# Shaping a minibinder against a Pseudonocardia anti-sigma factor antagonist

The starting design was a 92-residue minibinder that laid its β-strands against an anti-sigma factor antagonist from Pseudonocardia. All structures and binding outcomes here are computed predictions, not measurements.

Target: MKPAGDELRPDGCEPTAGYPRQEQLIDVRRIDRPDAVVVAVSGAVDILTAPRLRAAVAVALERPDGRPVLVDLTDVKFFGSPGLNVLAESAEQASAKPGFQPLRVVVDSNRPVLRPIELTGYDAILALYHDIEDAVSGKSFN

Starting binder: SIKIIRKLILKTIKENIKEVIEMDADELRELFEEAVKEELEEEGLELEVGRVENYVPIQLISKKGVIGLAPVILEPEKNSFNIIFLDDEEEQ

The predicted pose of the binder on its target:
Amino acid sequence: MKPAGDELRPDGCEPTAGYPRQEQLIDVRRIDRPDAVVVAVSGAVDILTAPRLRAAVAVALERPDGRPVLVDLTDVKFFGSPGLNVLAESAEQASAKPGFQPLRVVVDSNRPVLRPIELTGYDAILALYHDIEDAVSGKSFN
Amino acid sequence: SIKIIRKLILKTIKENIKEVIEMDADELRELFEEAVKEELEEEGLELEVGRVENYVPIQLISKKGVIGLAPVILEPEKNSFNIIFLDDEEEQ
């Protein structure tokens, strides 16, 4: 008989058996460049993982040190509606800040991300870039 | 309907479980699209399928929004799968 009550603690909870752990599904890193703060993402962005993306972008937007904030989605394998919501919310947060710098989204031609963005019309409200260099120089492709 | 699309995808996985376990995201998307082609056309939907290890997230996309389906967790050791229940799917 397996004990039911001891596998998880409230703080630093481990995933339950049968659920993949978040770090197996997504990687989110902050990369500080002289010319940008990059939030680099790989893996799947969906209902289980979007909170990690939201938190990382929020931190980047609070402390950009005069630099644009770039969200690099070129290595993302799946991009669900929670990810779209994070991008839209983050873009609004960036536009509301004194000294206005729009959020910049690096997606290249990464179909798992670009296709949902295009089909829902989010490409009309997000600044999209092929690579980090274009994003730093403000050369959007939409 | 969305319920029919979900049912057909799960049936397709069950009937083809050994092949599905070996497929990448593009192969899975093609398999599922063929199974639900008529339903996608009738509803004006596109299907997106990902894969990270044994985690297979699935969604339907329209100009009105994105509908997440229950993600599938493949269990290669058992030649089976489970689904993760997501509240938002039941309201679509």
């Amino acid at each position: 008989m397996k004990p039911a009550g001891d596998e998880l603690r409230p703080d630093g909870c481990e995933p339950t058996a049968g659920y993949p752990r978040q770090e197996q599904l997504i990687d989110v890193r902050r990369i500080d460049r002289p010319d940008a703060v990059v939030v680099a993402v790989s893996g799947a962005v969906d209902i289980l993982t979007a909170p990690r993306l939201r938190a990382a972008v929020a931190v980047a937007l609070e402390r950009p040190d005069g630099r644009p904030v770039l969200v690099d989605l070129t290595d993302v394998k799946f991009f669900g509606s929670p990810g779209l919501n994070v991008l839209a919310e983050s873009a609004e947060q960036a536009s509301a800040k004194p000294g206005f710098q729009p959020l910049r989204v690096v997606v290249d031609s990464n179909r798992p991300v670009l296709r949902p963005i295009e089909l829902t019309g989010y490409d009309a409200i997000l600044a999209l870039y092929h690579d980090i260099e274009d994003a730093v120089s403000g050369k959007s492709f939409n | 309907s969305i319920k029919i699309i979900r049912k057909l995808i799960l049936k397709t996985i069950k009937e083809n479980i050994k092949e599905v376990i070996e497929m990448d995201a593009d192969e899975l998307r093609e398999l599922f699209e063929e199974a639900v082609k008529e339903e996608l056309e009738e509803e004006g939907l596109e299907l997106e399928v990902g894969r990270v290890e044994n985690y297979v997230p699935i969604q339907l996309i329209s100009k009105k929004g994105v509908i997440g389906l229950a993600p599938v967790i493949l269990e290669p050791e058992k030649n089976s799968f489970n689904i993760i229940f997501l509240d938002d799917e039941e309201e679509q």

The binder's second strand ran through the interface. Its Y55 sat among target P20, L25, D46 and L48, its P57 and Q59 rested on target F78, and its I61 met target P116 and L119. From the first strand, binder E46 formed a salt bridge with target R115.

## The strands facing target P20, F78 and T120

The first variant combined E48A/G50R/Y55R. Binder E48 had grazed target F78 and R115, G50 had grazed K77 and F78, and Y55 had hydrogen-bonded to D46. Compared with the running best, still the starting design, it showed a large predicted loss of affinity. No reliable pose emerged, and this variant alone could not assign blame.

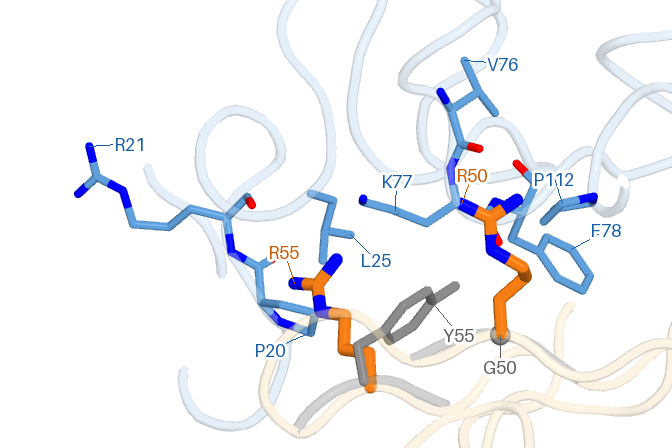
Y55R and G50R laid onto the earlier pose near target P20, L25, K77 and F78, with old side chains gray, new ones orange and target residues blue. In every panel, a dashed line is a polar contact in that particular model; some don't hold up in repeat predictions, and the text doesn't count them.

G65F replaced a third-strand glycine that just brushed target T120. Predicted binding strength seemed about level with the running best. The phenylalanine also only brushed T120, suggesting that the ring found room but little to grip.

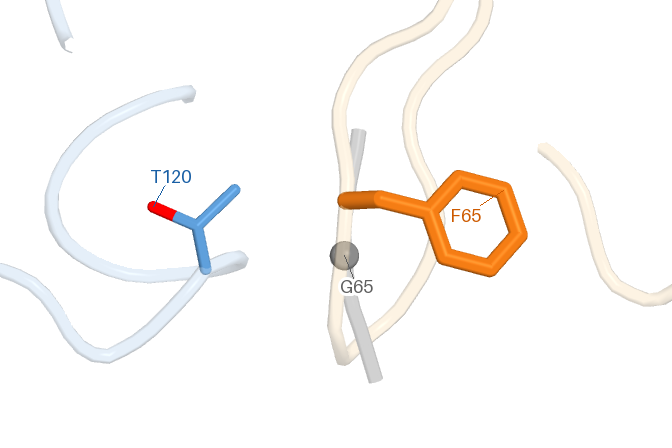
G65F beside target T120.

I73K put a charge where a third-strand isoleucine had rested on target P20. Modelled against the target, it gave essentially no change in affinity. The lysine only skimmed target G18, and new contacts elsewhere, including a salt bridge from binder E48 to target R115, may have compensated.

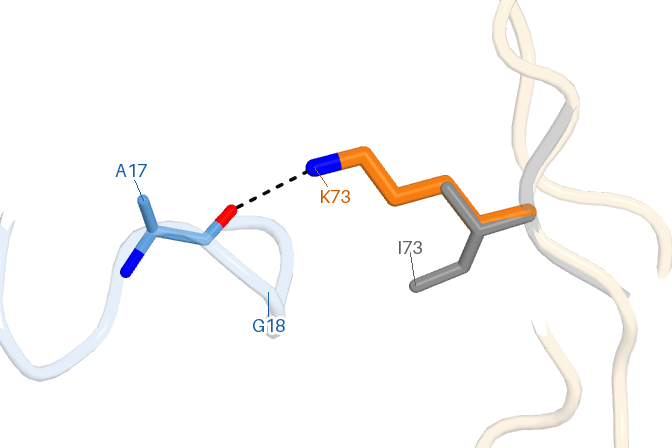
I73K near target A17 and G18, with the old binder laid onto the new pose.

Y55R alone removed the ring lying among target P20, L25, D46 and L48. With it, the binder was predicted to bind far less tightly. There was no dependable pose. Arginine could in principle pair with D46, but probably substituted poorly for a flat ring against proline and leucines.

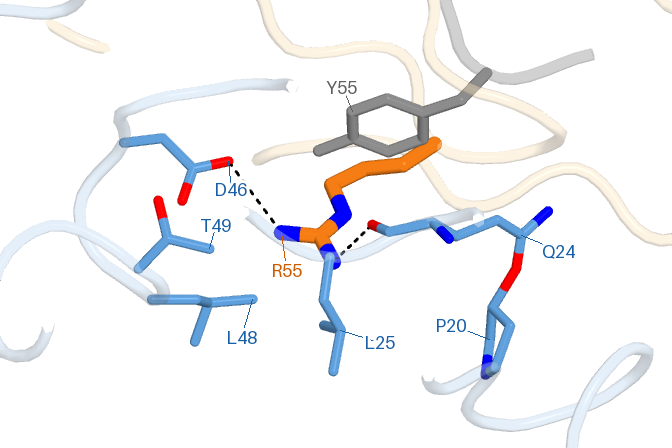
Y55R among target P20, L25, D46 and L48.

G50K added a long side chain where the first strand passed close to target K77 and F78. The target was expected to associate far less readily with this variant than with the running best. Its placement was uncertain, but crowding or repulsion from K77 would fit both this lysine and the earlier arginine.

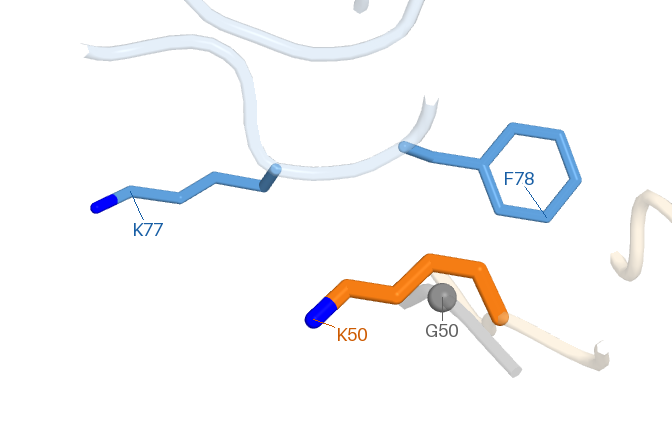
G50K beside target K77 and F78.

V52Y/Q59A/G65P altered three strands. Binder V52 had touched target G43, Q59 had lain on F78 and hydrogen-bonded to the F79 backbone, and G65 had been near T120. The variant lost much of its predicted affinity and had no convincing pose. Added bulk, a missing hydrogen bond or proline within a strand could each have contributed.

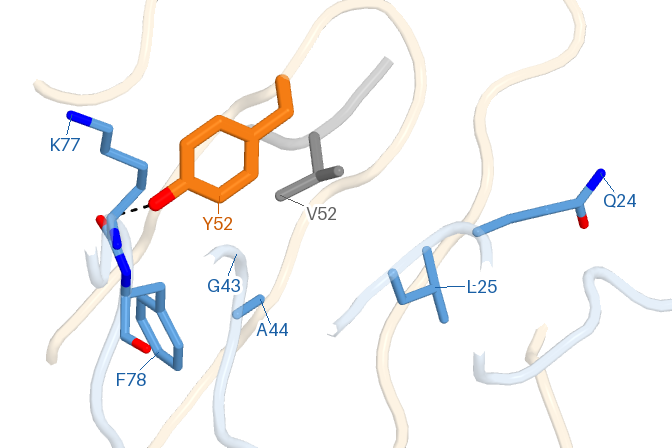
V52Y near target G43, A44, K77 and F78.

E75N neutralized a third-strand residue with no consistent target partner. Relative to the running best, computed affinity hardly changed. The asparagine found no lasting partner either, so this charge seemed dispensable in that pose.

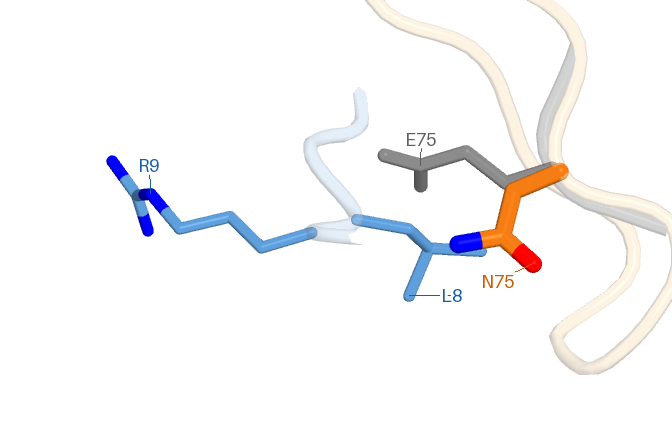
E75N with target L8 and R9, the old binder laid onto the new pose.

## The second strand and its neighbouring loop

Q59W put a large ring in place of the glutamine that bonded to the target's F79 backbone. Predicted binding strength was far below that of the running best. No trustworthy pose remained, and tryptophan was plausibly unable to reproduce the amide's fit.

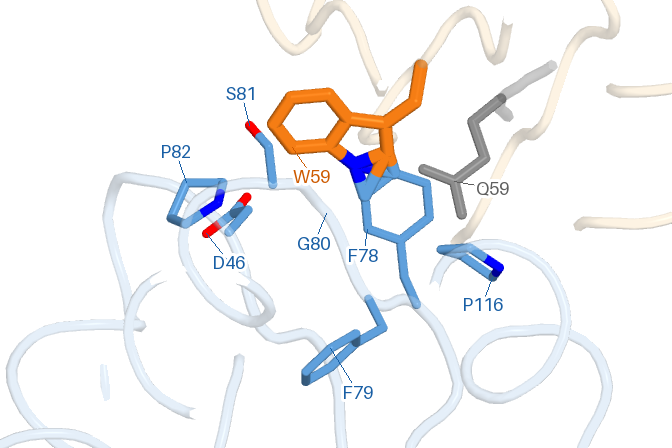
Q59W near target F78, F79, G80 and S81.

E46D/P57A/Q59N trimmed the binder residue that met target R115 and L119, along with two that lay on F78. Modelled against the target, it suffered a large loss in affinity. Yet the R115 salt bridge, F78 packing and F79 hydrogen bond all survived, so the contacts did not explain the drop.

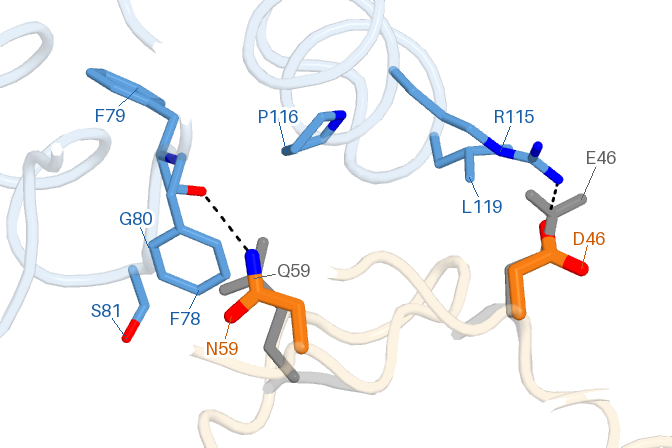
Q59N and E46D with target F78, F79, R115 and L119.

Q59I exchanged the amide beside target F78 and F79 for a branched hydrocarbon. With it, the binder was expected to bind much less tightly. It could not be placed reliably, perhaps because an isoleucine side chain cannot hydrogen-bond to the target backbone.

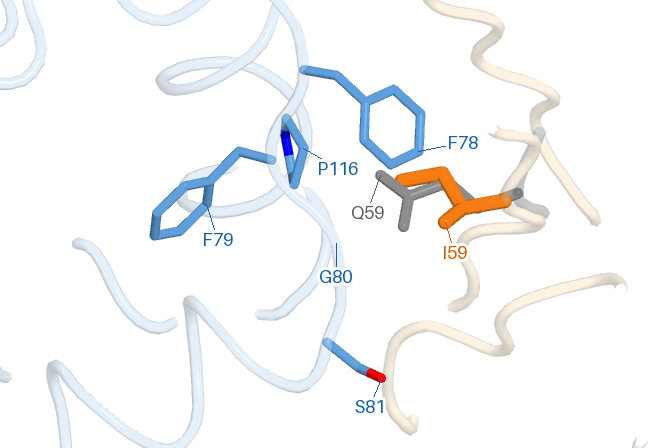
Q59I near target F78, F79 and G80.

Y55I kept a hydrophobic residue where tyrosine had met target P20, L25, D46 and L48. The target was predicted to associate much less readily with this variant. The pose was unresolved. Taken with Y55R, this suggested that the site valued tyrosine's ring, its hydroxyl or both.

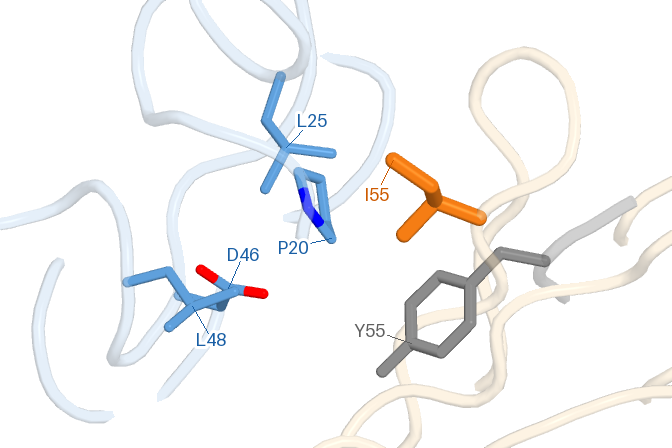
Y55I among target P20, L25, D46 and L48.

Q59K offered target F78 and F79 a charged amine instead of the neutral amide. The variant lost a great deal of computed affinity, with no settled pose. Lysine can donate hydrogen bonds but cannot accept them, and the replacements here together suggested a need for glutamine's particular shape and bonding.

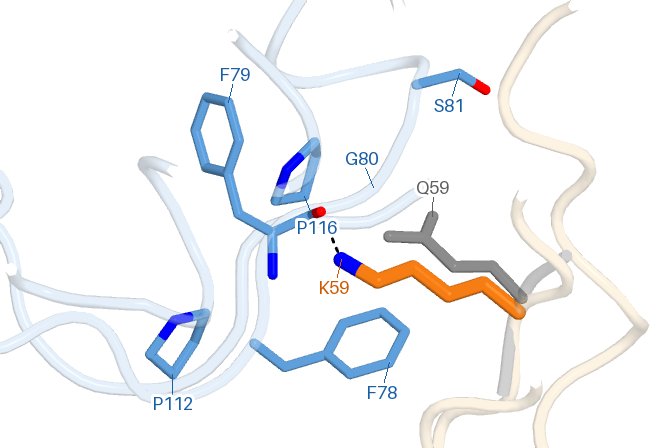
Q59K near target F78, F79, S81 and P116.

K63Q removed a loop charge in glancing contact with target L119 and T120. Against the running best, it showed no real change in predicted affinity. Glutamine still grazed L119, consistent with a peripheral position. No replacement so far had been kept.

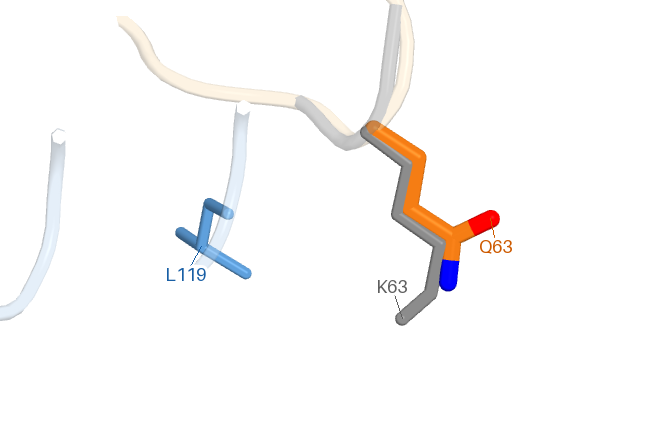
K63Q beside target L119, with the old binder laid onto the new pose.

## Around target Y19, D46 and L48

P71Q replaced a third-strand proline that had no regular contact with the target. Predicted binding strength was higher than for the running best, and the replacement was carried forward. Q71 leaned on target L48 and the pose shifted: binder V52 gained target L25 and A44, binder I73 gained Y19, and binder L86 left I47. The benefit may have come from these contacts or from freeing the strand of proline's backbone constraint.

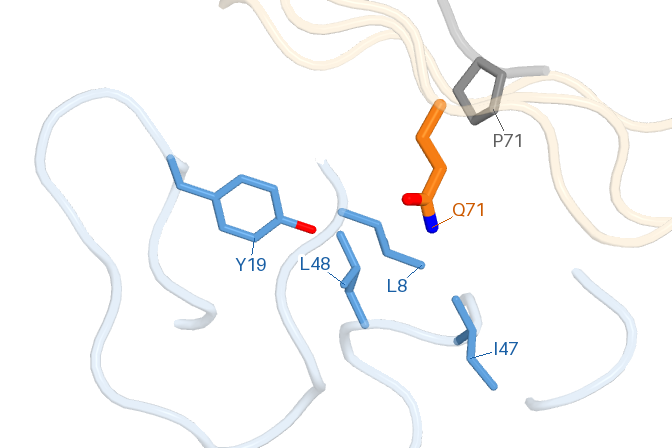
P71Q near target Y19, I47 and L48.

P57K/I73V/E91D was built on that design. Binder P57 had rested on target F78 and I73 on Y19 and P20, while E91 had no stable partner. Modelled against the target, the variant gained affinity and became the running best.

K57 kept the F78 contact, added A44 and formed a salt bridge with target D46. V73 retained only Y19, and D91 stayed unengaged. As the pose moved, binder Y55 switched its hydrogen bond from D46 to the P20 backbone, E48 settled against target R111 and R115, and V52 lost its two recent contacts. Lysine's hydrocarbon stem and charged tip plausibly suited a ring beside an acid, but no variant isolated its contribution.

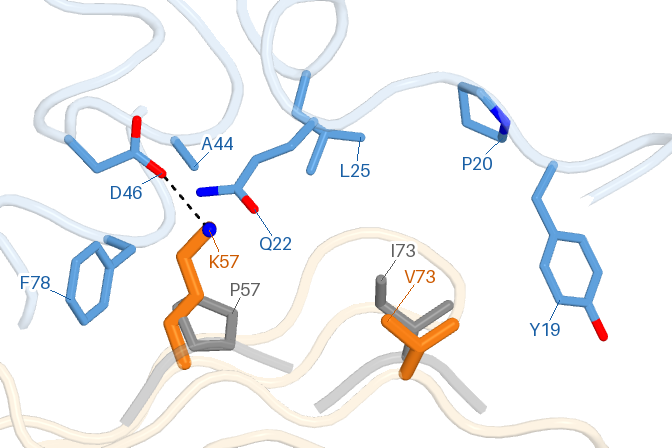
P57K and I73V with target Y19, P20, A44, D46 and F78.

E77R reversed the charge of a binder loop residue that hydrogen-bonded to target Y19. With it, the binder was predicted to bind about as tightly, and the replacement was not kept. Arginine only skimmed Y19, and a shift in pose cost binder Y55 its packing against P20 and V73 its contact with Y19. Why those losses mattered so little was unclear.

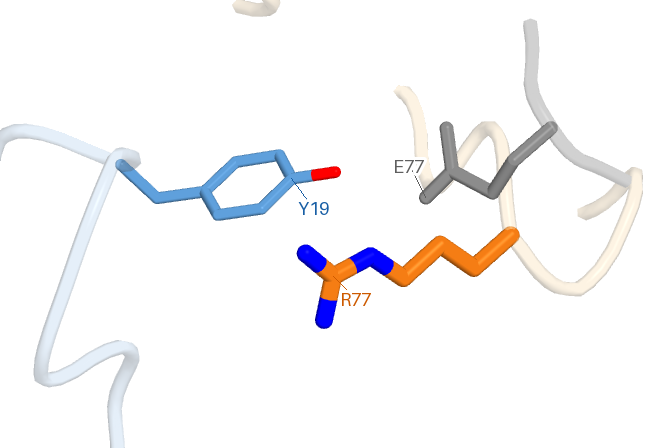
E77R beside target Y19.

## The target helices bearing S81 and R111

V66I enlarged a third-strand valine that sat against target S81. The target was expected to associate more readily with this variant, which became the running best. I66 reached G80 and L84 as well as S81, so the extra carbon probably filled spare room while preserving the branching that suits a strand.

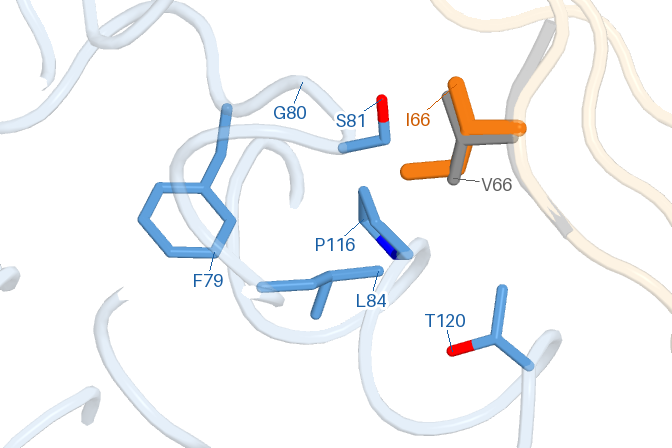
V66I near target G80, S81 and L84.

D26S changed a residue in the binder's second helix that lacked a persistent target contact. The variant roughly kept its predicted affinity and was not adopted. Serine was equally unengaged, and a new salt bridge from binder E33 to target R111 brought no evident benefit.

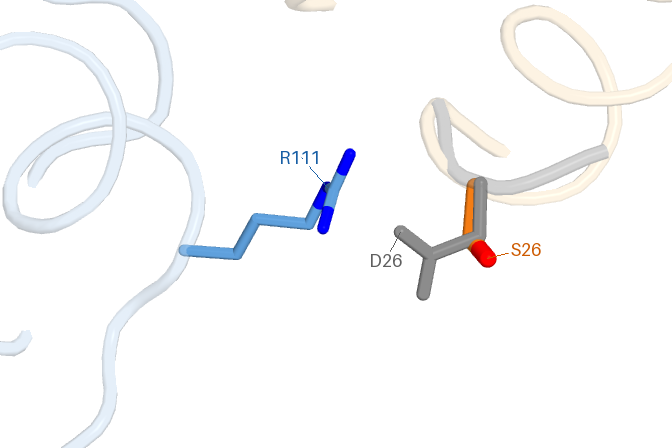
D26S with target R111.

## The whole interface

The best design carried P57K/V66I/P71Q/I73V/E91D. Its predicted binding was far stronger than that of the start, and its interface was modelled with confidence.

Final binder: SIKIIRKLILKTIKENIKEVIEMDADELRELFEEAVKEELEEEGLELEVGRVENYVKIQLISKKGIIGLAQVVLEPEKNSFNIIFLDDEEDQ

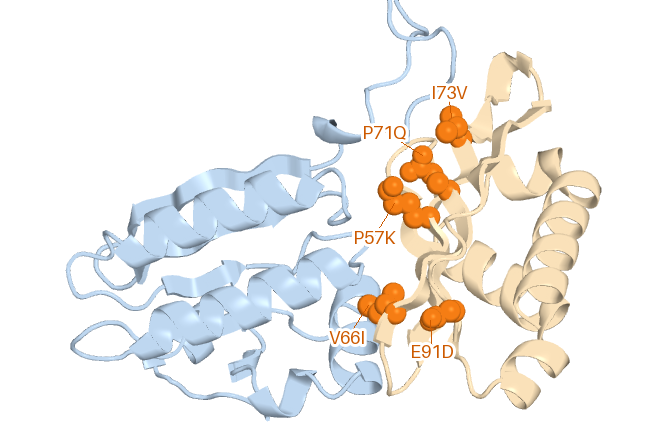
The final complex, with the target pale blue, the binder pale orange and side chains that differ from the start as orange spheres.

The predictions favored a second strand anchored by tyrosine at binder position 55, against target P20 and L25, and glutamine at 59, lying on F78 and bonding to the F79 backbone. Between them, lysine at 57 paired with target D46, though its support came from a combined variant. Branched hydrophobic residues suited the helical surfaces, with binder I61 on target P116 and L119, and I66 on S81 and L84. Glutamine was preferred to proline at 71, where it ultimately hydrogen-bonded to target Q22. Binder E46 and E48 paired with target R115 and R111 respectively, although neither these nor I61 was tested alone.

The predictions disfavored arginine or isoleucine at binder position 55, every tested departure from glutamine at 59, and a long positive side chain in place of G50. Single replacements at 26, 63, 65, 73, 75 and 77 were tolerated but offered no clear predicted gain.